The starting design was a nanobody that found no reliable position on its target, a FeoA domain protein from Bacillota. All structures and binding effects described here were computed, and none was tested by experiment.

Target sequence: MPLTMAKAGERNLIKRVTGKDEVRRFLASLGFVEGESVTVVSEIAGNMILNIKDTRVALDKSMANRIMI

Starting nanobody: EVQLVESGGGLVQPGGSLRLSCAASRFTFAFHRMYWVRQAPGKGLEWVSEISSDGDETKYPDSVKGRFTISRDNAKNTLYLQMNSLRPEDTAVYYCAALIVDTDDPSGRPTFYRGQGTLVTVSS

Predicted complex (target, then binder):
């Protein structure tokens, strides 16, 4: 399912990242790769605040929809 | 650090048009939802528009809907606001903004960054 459907506070494993090659490469550079753990921290004004590799990242919801868990 | 620079403000007659620009740098513009907000003299900040990172979702309050159009050019790291059918009540300082988590901040607190603003005056 897309990461945008995950409950806040739950730890999820990334199954794949979809989209164009440049999008996938950028998300991979932040740690969003298959097998990596991600947690939704909160949602603020259409942005998702995520914890990945002990780092918080703000992604627009349309970008977070590319991350499948 | 995040940099946002607004431009294109000026004096325009009621019914006129202006296009505002916002040059963004020092963050990944293409992956962030962007906003226009404004502050009229003696008033608080008012949300004016927002656009998703890919440009496919736009939102407006009723006060500007049908008159203002937000757009972005991710290749140029630039946000735009096309303002048509301007009214005296649209007079304000206009800011572009984004919600960004500073990766150097261990608390991970999201912060709205905005520029210095550009003044739009609508008057005969």

Residues are numbered sequentially along each chain, not by an antibody scheme. Each mutant was made from the best design so far and compared with it, and every substitution was in the binder.

The first mutant had tryptophan in place of Asp54 in CDR2, a residue with no assignable contacts. Put simply, tryptophan was predicted to make the binder stick less tightly. The complex remained unsettled, so contacts could not explain the loss, and the starting design was retained.

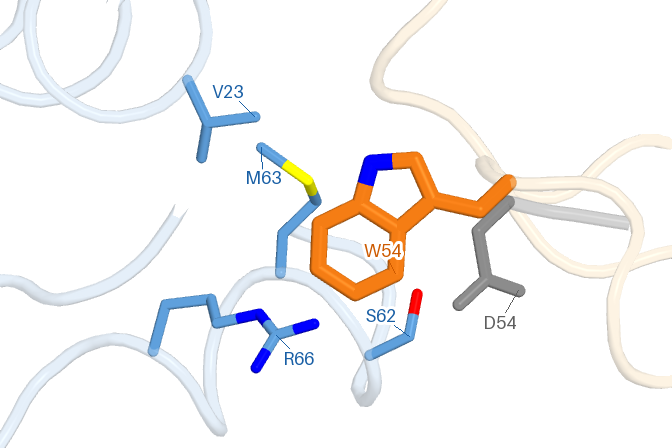
Tryptophan (orange) in place of Asp54 (gray), with target Val23, Ser62, Met63 and Arg66 in blue. These views use one predicted model apiece and draw its polar contacts as dashes; the description keeps to bonds found in a majority of the models.

The next had phenylalanine in place of Ser53 in CDR2 and glycine in place of Ser107 in CDR3. Neither serine had a defined partner. As modeled, the pair appeared to enhance binding, and both substitutions were kept. The binder now settled into position, with Phe53 lying against target Asp60, Ser62 and Met63 and its backbone hydrogen bonding to Asp60. Gly107 grazed target Arg56. The ring may have supplied a nonpolar anchor, although neither change was tried alone.

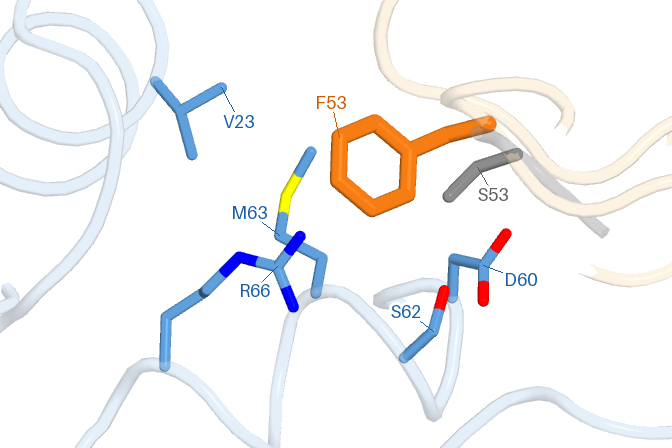
Phenylalanine in place of Ser53, with target Val23, Asp60, Ser62, Met63 and Arg66.

Serine in place of Phe53 was then combined with alanine in place of Asp105 in CDR3. The ring had covered target Asp60, Ser62 and Met63, while the aspartate had no lasting contact. Per the model, this combination probably impaired recognition severely. The binder lost its defined position, plausibly for want of the ring, and the mutant was dropped.

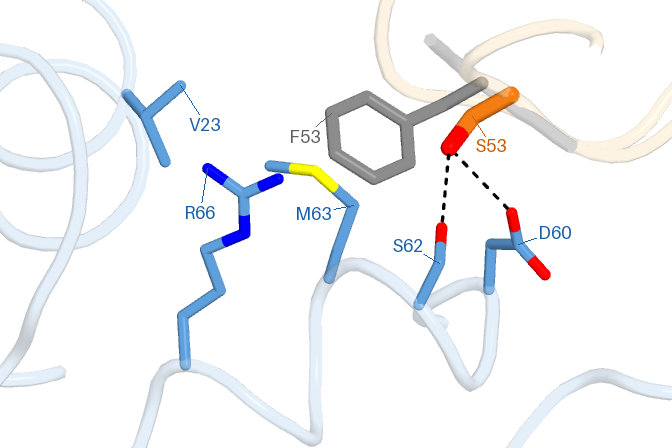
Serine in place of Phe53, with target Val23, Asp60, Ser62, Met63 and Arg66.

Alanine in place of Asp105, which lay clear of the target, was also tried alone. For this substitution, predicted binding was steady, and Asp105 stayed. Alanine made no lasting contact either, which pointed to removal of Phe53 as the cause of the preceding loss.

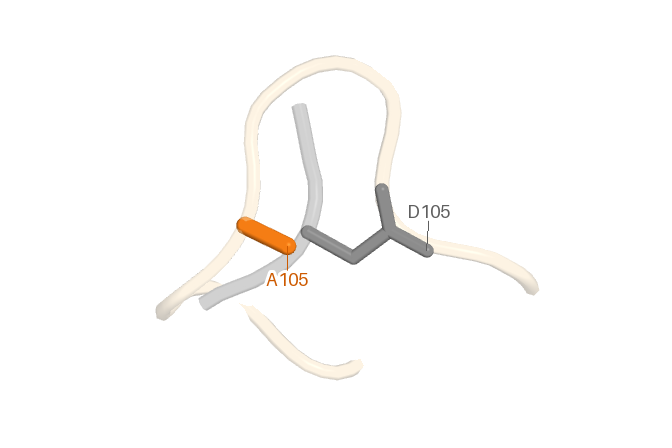
Alanine in place of Asp105, with no target residue near enough to draw.

Another mutant paired serine in place of Phe53 with alanine in place of Val101 in CDR3. Phe53 had rested on the patch around target Met63, and Val101 on the target strand at Arg56, Val57 and Ala58. In short, the pair was expected to loosen binding, and it was not kept. No reliable complex emerged. Both changes removed nonpolar surface from the interface, but their shares in the loss could not be separated.

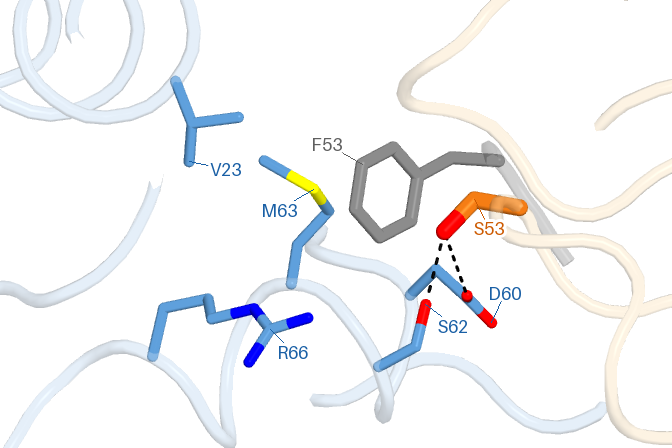
Serine in place of Phe53, shown beside target Val23, Asp60, Ser62, Met63 and Arg66.

Serine in place of Phe53 next came with isoleucine in place of Val101, altering the same two contact patches. The modeled changes appeared to impair binding greatly and were discarded. The binder again had no settled position, suggesting that extra bulk at position 101 could not make up for the missing ring.

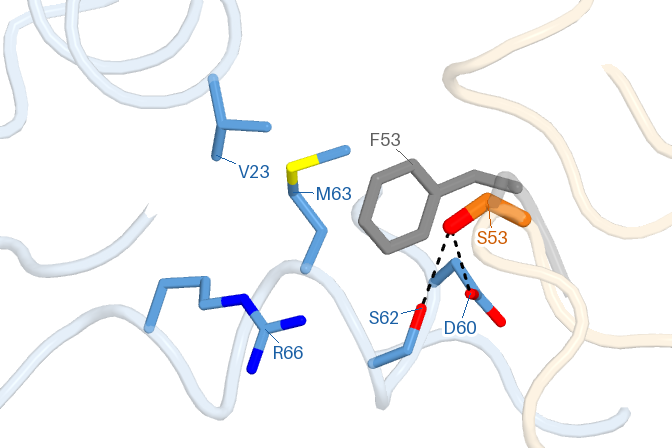
Target Val23, Asp60, Ser62, Met63 and Arg66 around serine in place of binder Phe53.

Isoleucine in place of Glu50 in CDR2 was tried with glutamine in place of Gly108 in CDR3. Glu50 had brushed target Ala45 and Gly46, and Gly108 had brushed target Arg56. According to the model, the pair probably impaired recognition, so neither was carried forward. The binder's placement became uncertain, leaving no contacts to show which change was responsible.

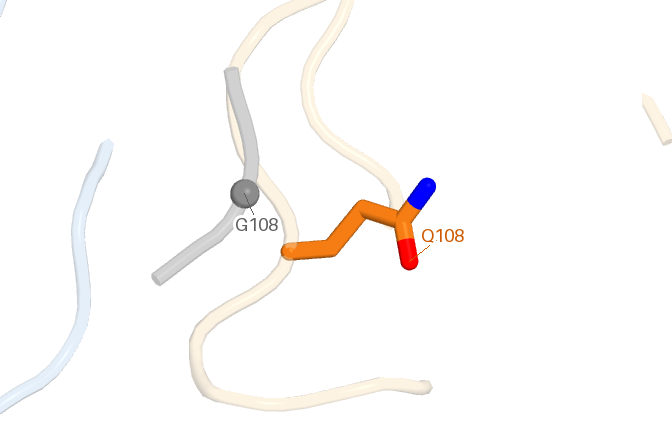
Glutamine in place of Gly108, with no target residue close enough to show.

Arginine went in place of Gly107, which had only skimmed target Arg56. With arginine, computed binding was about level, and glycine was retained. Arg107 made the same marginal contact, so this position seemed to depend little on side-chain size.

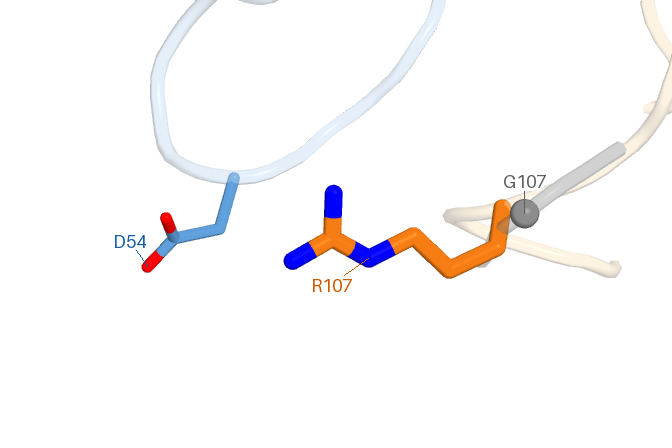
Arginine in place of Gly107, with the target's own Asp54.

The following mutant had asparagine in place of Ser52 in CDR2 and isoleucine in place of Val101. Ser52 had lightly touched target Asp60 and Ser62, and Val101 had lain along target Arg56, Val57 and Ala58. Put simply, the pair was predicted to tighten binding, and this became the best design so far. Asn52 formed a hydrogen bond to target Ser62, while Ile101 covered the same strand residues as valine. The amide's longer reach, the added nonpolar bulk, or both could have helped.

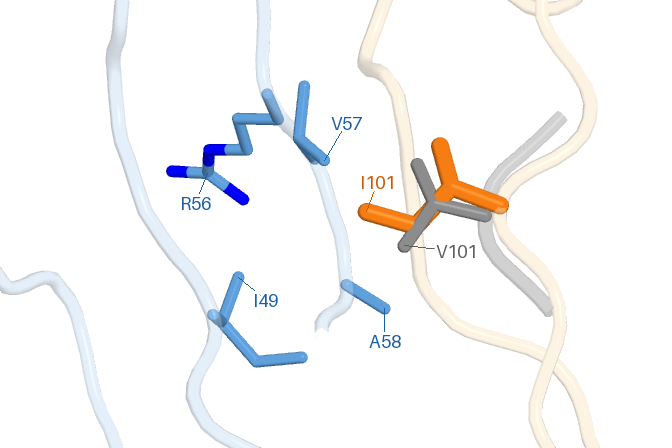
Isoleucine in place of Val101, with target Ile49, Arg56, Val57 and Ala58.

Glutamate was put in place of Gly108, at the edge of target Arg56. In the model, this appeared to impair binding, and it was set aside. Glu108 formed no stable contact, even with the oppositely charged arginine. It may have disturbed the loop, but the contacts did not establish a cause.

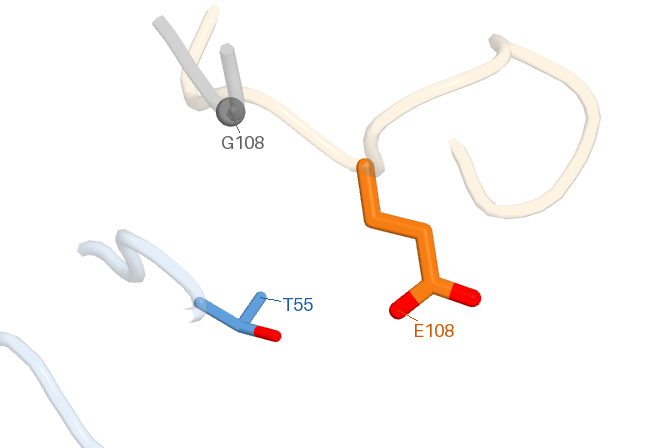
Glutamate in place of Gly108, with target Thr55 and the old binder overlaid on the new pose.

Histidine in place of Phe53 was combined with aspartate in place of Gly107. Phe53 had pressed against target Asp60, Ser62 and Met63, whereas Gly107 by then had no persistent contact. Per the model, recognition was probably much poorer, and both changes were dropped. No dependable binding position remained. A smaller, more polar ring may have suited target Met63 poorly, though the new charge in CDR3 could also have contributed.

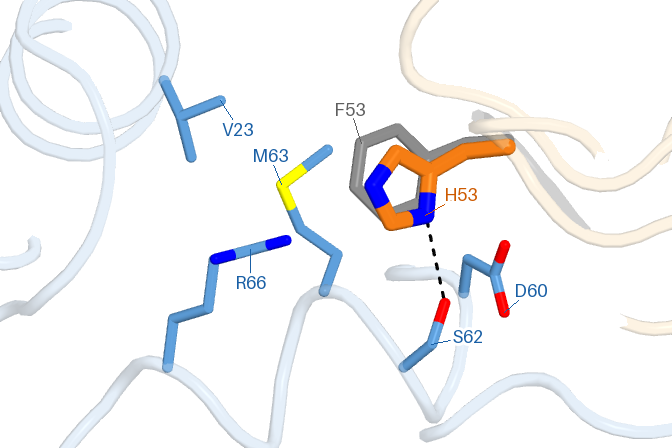
Histidine in place of Phe53, with target Val23, Asp60, Ser62, Met63 and Arg66.

In CDR1, arginine was tried in place of Ala30, which had no regular partner on the target. For this substitution, predicted binding was higher, and it was carried forward. Arg30 formed a salt bridge with Glu22 on a target helix. The long, positive side chain probably helped by reaching an acidic group that alanine could not engage.

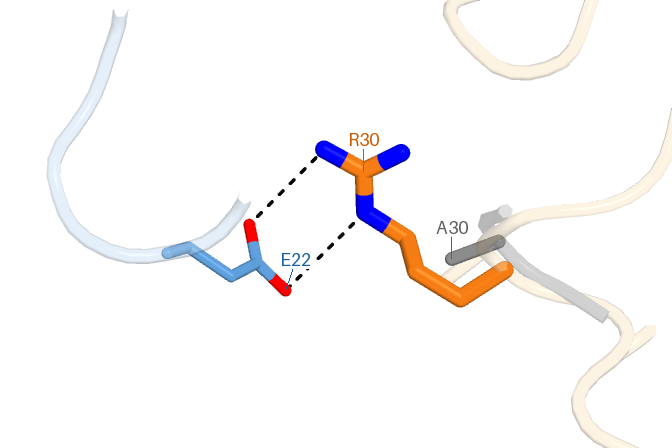
Arginine in place of Ala30, with target Glu22.

Alanine then went in place of Gly108, which had grazed target Arg56. Simply stated, the binder was expected to stick much as before, and Gly108 stayed. Ala108 kept the faint contact, suggesting that glycine was not essential and that a small, neutral side chain could fit.

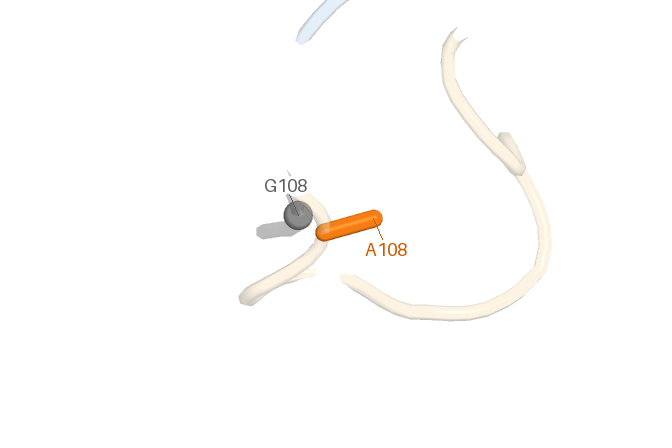
Alanine in place of Gly108, with no target residue in drawing range.

Threonine in place of His32 altered a CDR1 residue that had just reached target Asp60. The modeled substitution appeared to enhance binding and was kept. Thr32 had no lasting target contact, so the gain had no direct explanation. An effect on the shape of the loop was one possibility.

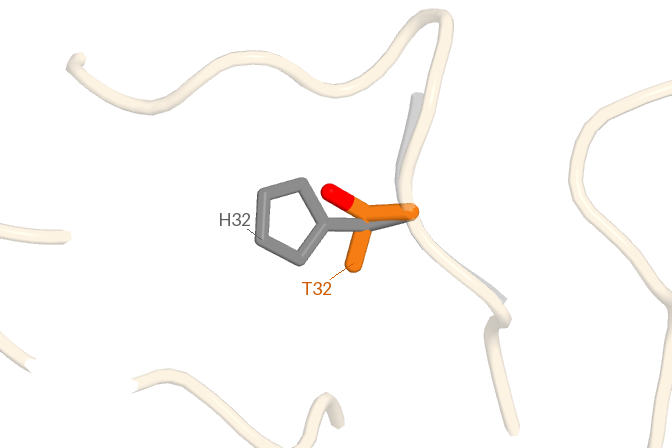
Threonine in place of His32, with no target residue near enough to appear.

Serine was tried in place of Asp104, a CDR3 residue that had not engaged the target. By the model's estimate, this probably left recognition intact, and Asp104 was retained. Ser104 also stayed out of contact, so the charge here, as at position 105, seemed to matter little.

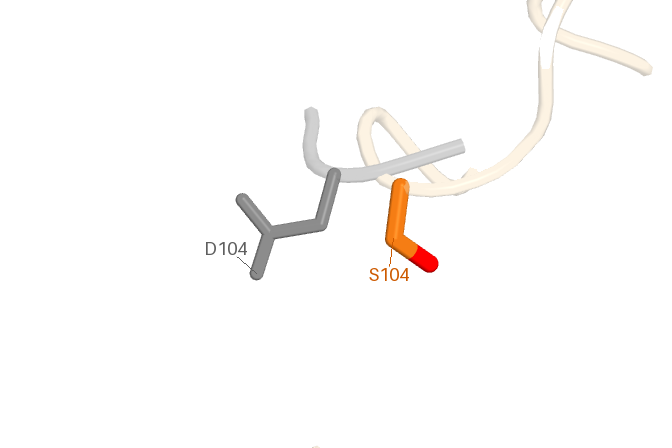
Serine in place of Asp104, with no target residue close enough to draw.

Proline in place of Thr28 in CDR1 came with leucine in place of Ile100 in CDR3. Thr28 had skimmed target Phe26, and Ile100 had no consistent partner. For the pair, computed binding was higher, giving a new best design so far. Pro28 still only skimmed Phe26 and Leu100 remained out of contact, but binder Arg30 now also packed against target Glu22. Proline may have stiffened CDR1 in a useful shape, although its effect was not separated from leucine's.

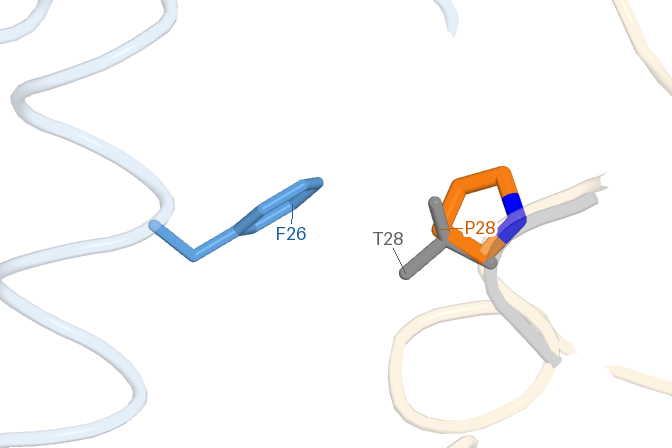
Proline in place of Thr28, with target Phe26.

Another mutant had leucine in place of both Arg33 in CDR1 and Ile101. Arg33 had packed against target Gly46 and Asp60, hydrogen bonding to the backbone of the former and forming a salt bridge with the latter. Ile101 had covered target Arg56, Val57 and Ala58. Put simply, the two leucines were predicted to make the binder stick far less tightly, and they were rejected. The complex lost its defined arrangement. Leucine's inability to make arginine's polar bonds was a likely reason, but the altered branching at position 101 could not be excluded.

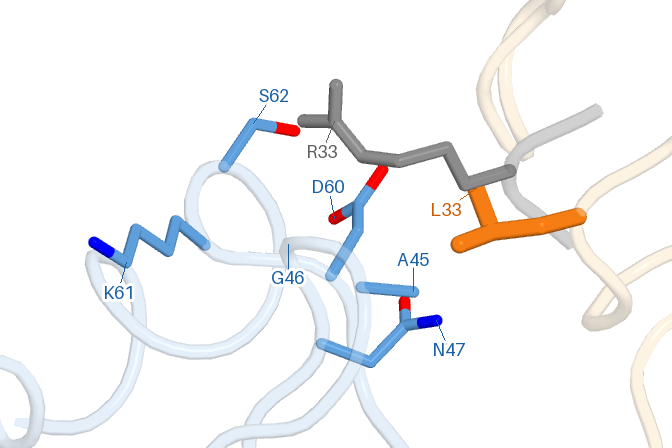
Leucine in place of Arg33, with target Ala45, Gly46, Asn47, Asp60, Lys61 and Ser62.

Serine was restored in place of both Asn52 and Phe53. Asn52 had hydrogen bonded to target Ser62, and Phe53 by then lay against target Val23, Asp60, Ser62 and Met63. As modeled, the reversal appeared to impair binding greatly, and it was not kept. Ser52 only brushed target Asp60 and Ser62. Ser53 retained the packing and backbone bond to Asp60 and added hydrogen bonds to Asp60 and Ser62, but left Val23 and Met63 uncovered. Binder Arg30 also lost its packing against target Glu22, and binder Asp54 its salt bridge with target Arg66. The new hydrogen bonds apparently could not make up for the lost contacts.

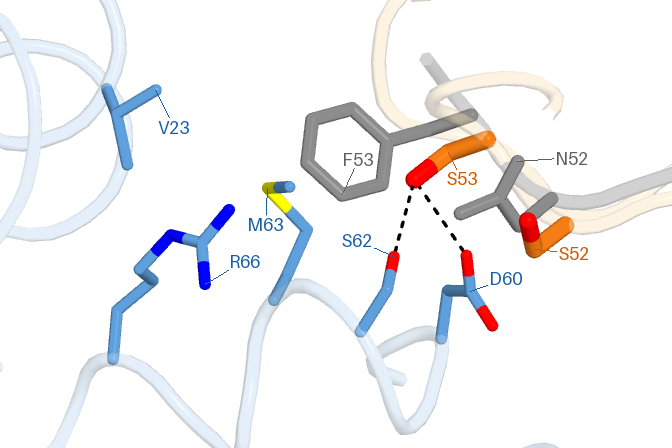
Serine in place of both Asn52 and Phe53, with target Val23, Asp60, Ser62, Met63 and Arg66.

Methionine was tried in place of Glu50, which had lightly touched target Ala45 and Gly46. For methionine, predicted binding was essentially unchanged, and Glu50 stayed. Met50 only grazed Ala45, consistent with a position at the margin of the interface.

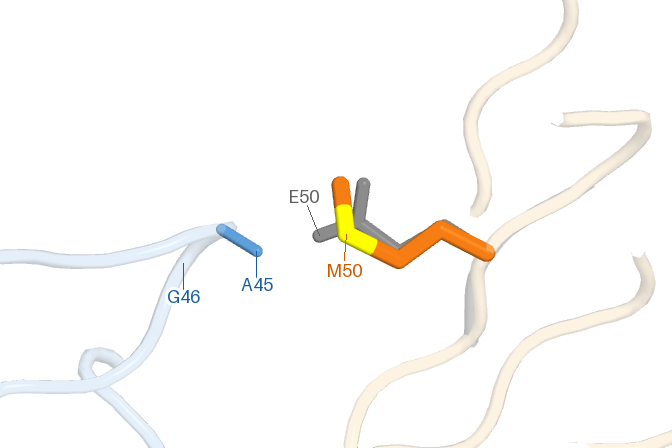
Methionine in place of Glu50, with target Ala45 and Gly46.

The best design overall carried Pro28, Arg30, Thr32, Asn52, Phe53, Leu100, Ile101 and Gly107. It was predicted to bind far better than the starting nanobody, and its interface was modeled with confidence.

Final nanobody: EVQLVESGGGLVQPGGSLRLSCAASRFPFRFTRMYWVRQAPGKGLEWVSEINFDGDETKYPDSVKGRFTISRDNAKNTLYLQMNSLRPEDTAVYYCAALLIDTDDPGGRPTFYRGQGTLVTVSS

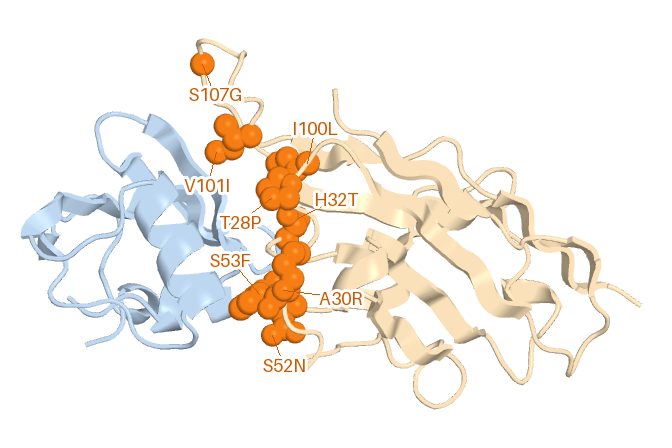
The whole final complex, with the target pale blue, the binder pale orange and side chains that differ from the start as orange spheres.

The predictions favored an aromatic, nonpolar anchor at binder position 53, where phenylalanine covered target Val23 and Met63 beside Asp60 and Ser62. Binder Phe31 extended that cover across target Glu22, Val23, Phe26 and Met63. Around these rings, the favored design offered complementary polar groups: Arg30 for target Glu22, Arg33 for target Asp60 and the Gly46 backbone, Asn52 for target Ser62, and Asp54 for target Arg66. Binder Tyr35 hydrogen bonded to target Asn47 and the Ala45 backbone.

In CDR3, nonpolar side chains carried the interface, with Ile101 on the target strand from Arg56 to Ala58, Leu99 on target Ile44 and Asn47, Pro110 on target Ile44 and Ile49, and Phe112 on target Ala45. Binder positions 31, 35, 99, 110 and 112 were never varied, so their roles rested on modeled contacts alone. Thr32 and the pair of Pro28 and Leu100 were favored despite little direct contact. The predictions argued against tryptophan at 54 and glutamate at 108 and, on the evidence of paired substitutions, against a small or polar residue at 53 or leucines at both 33 and 101.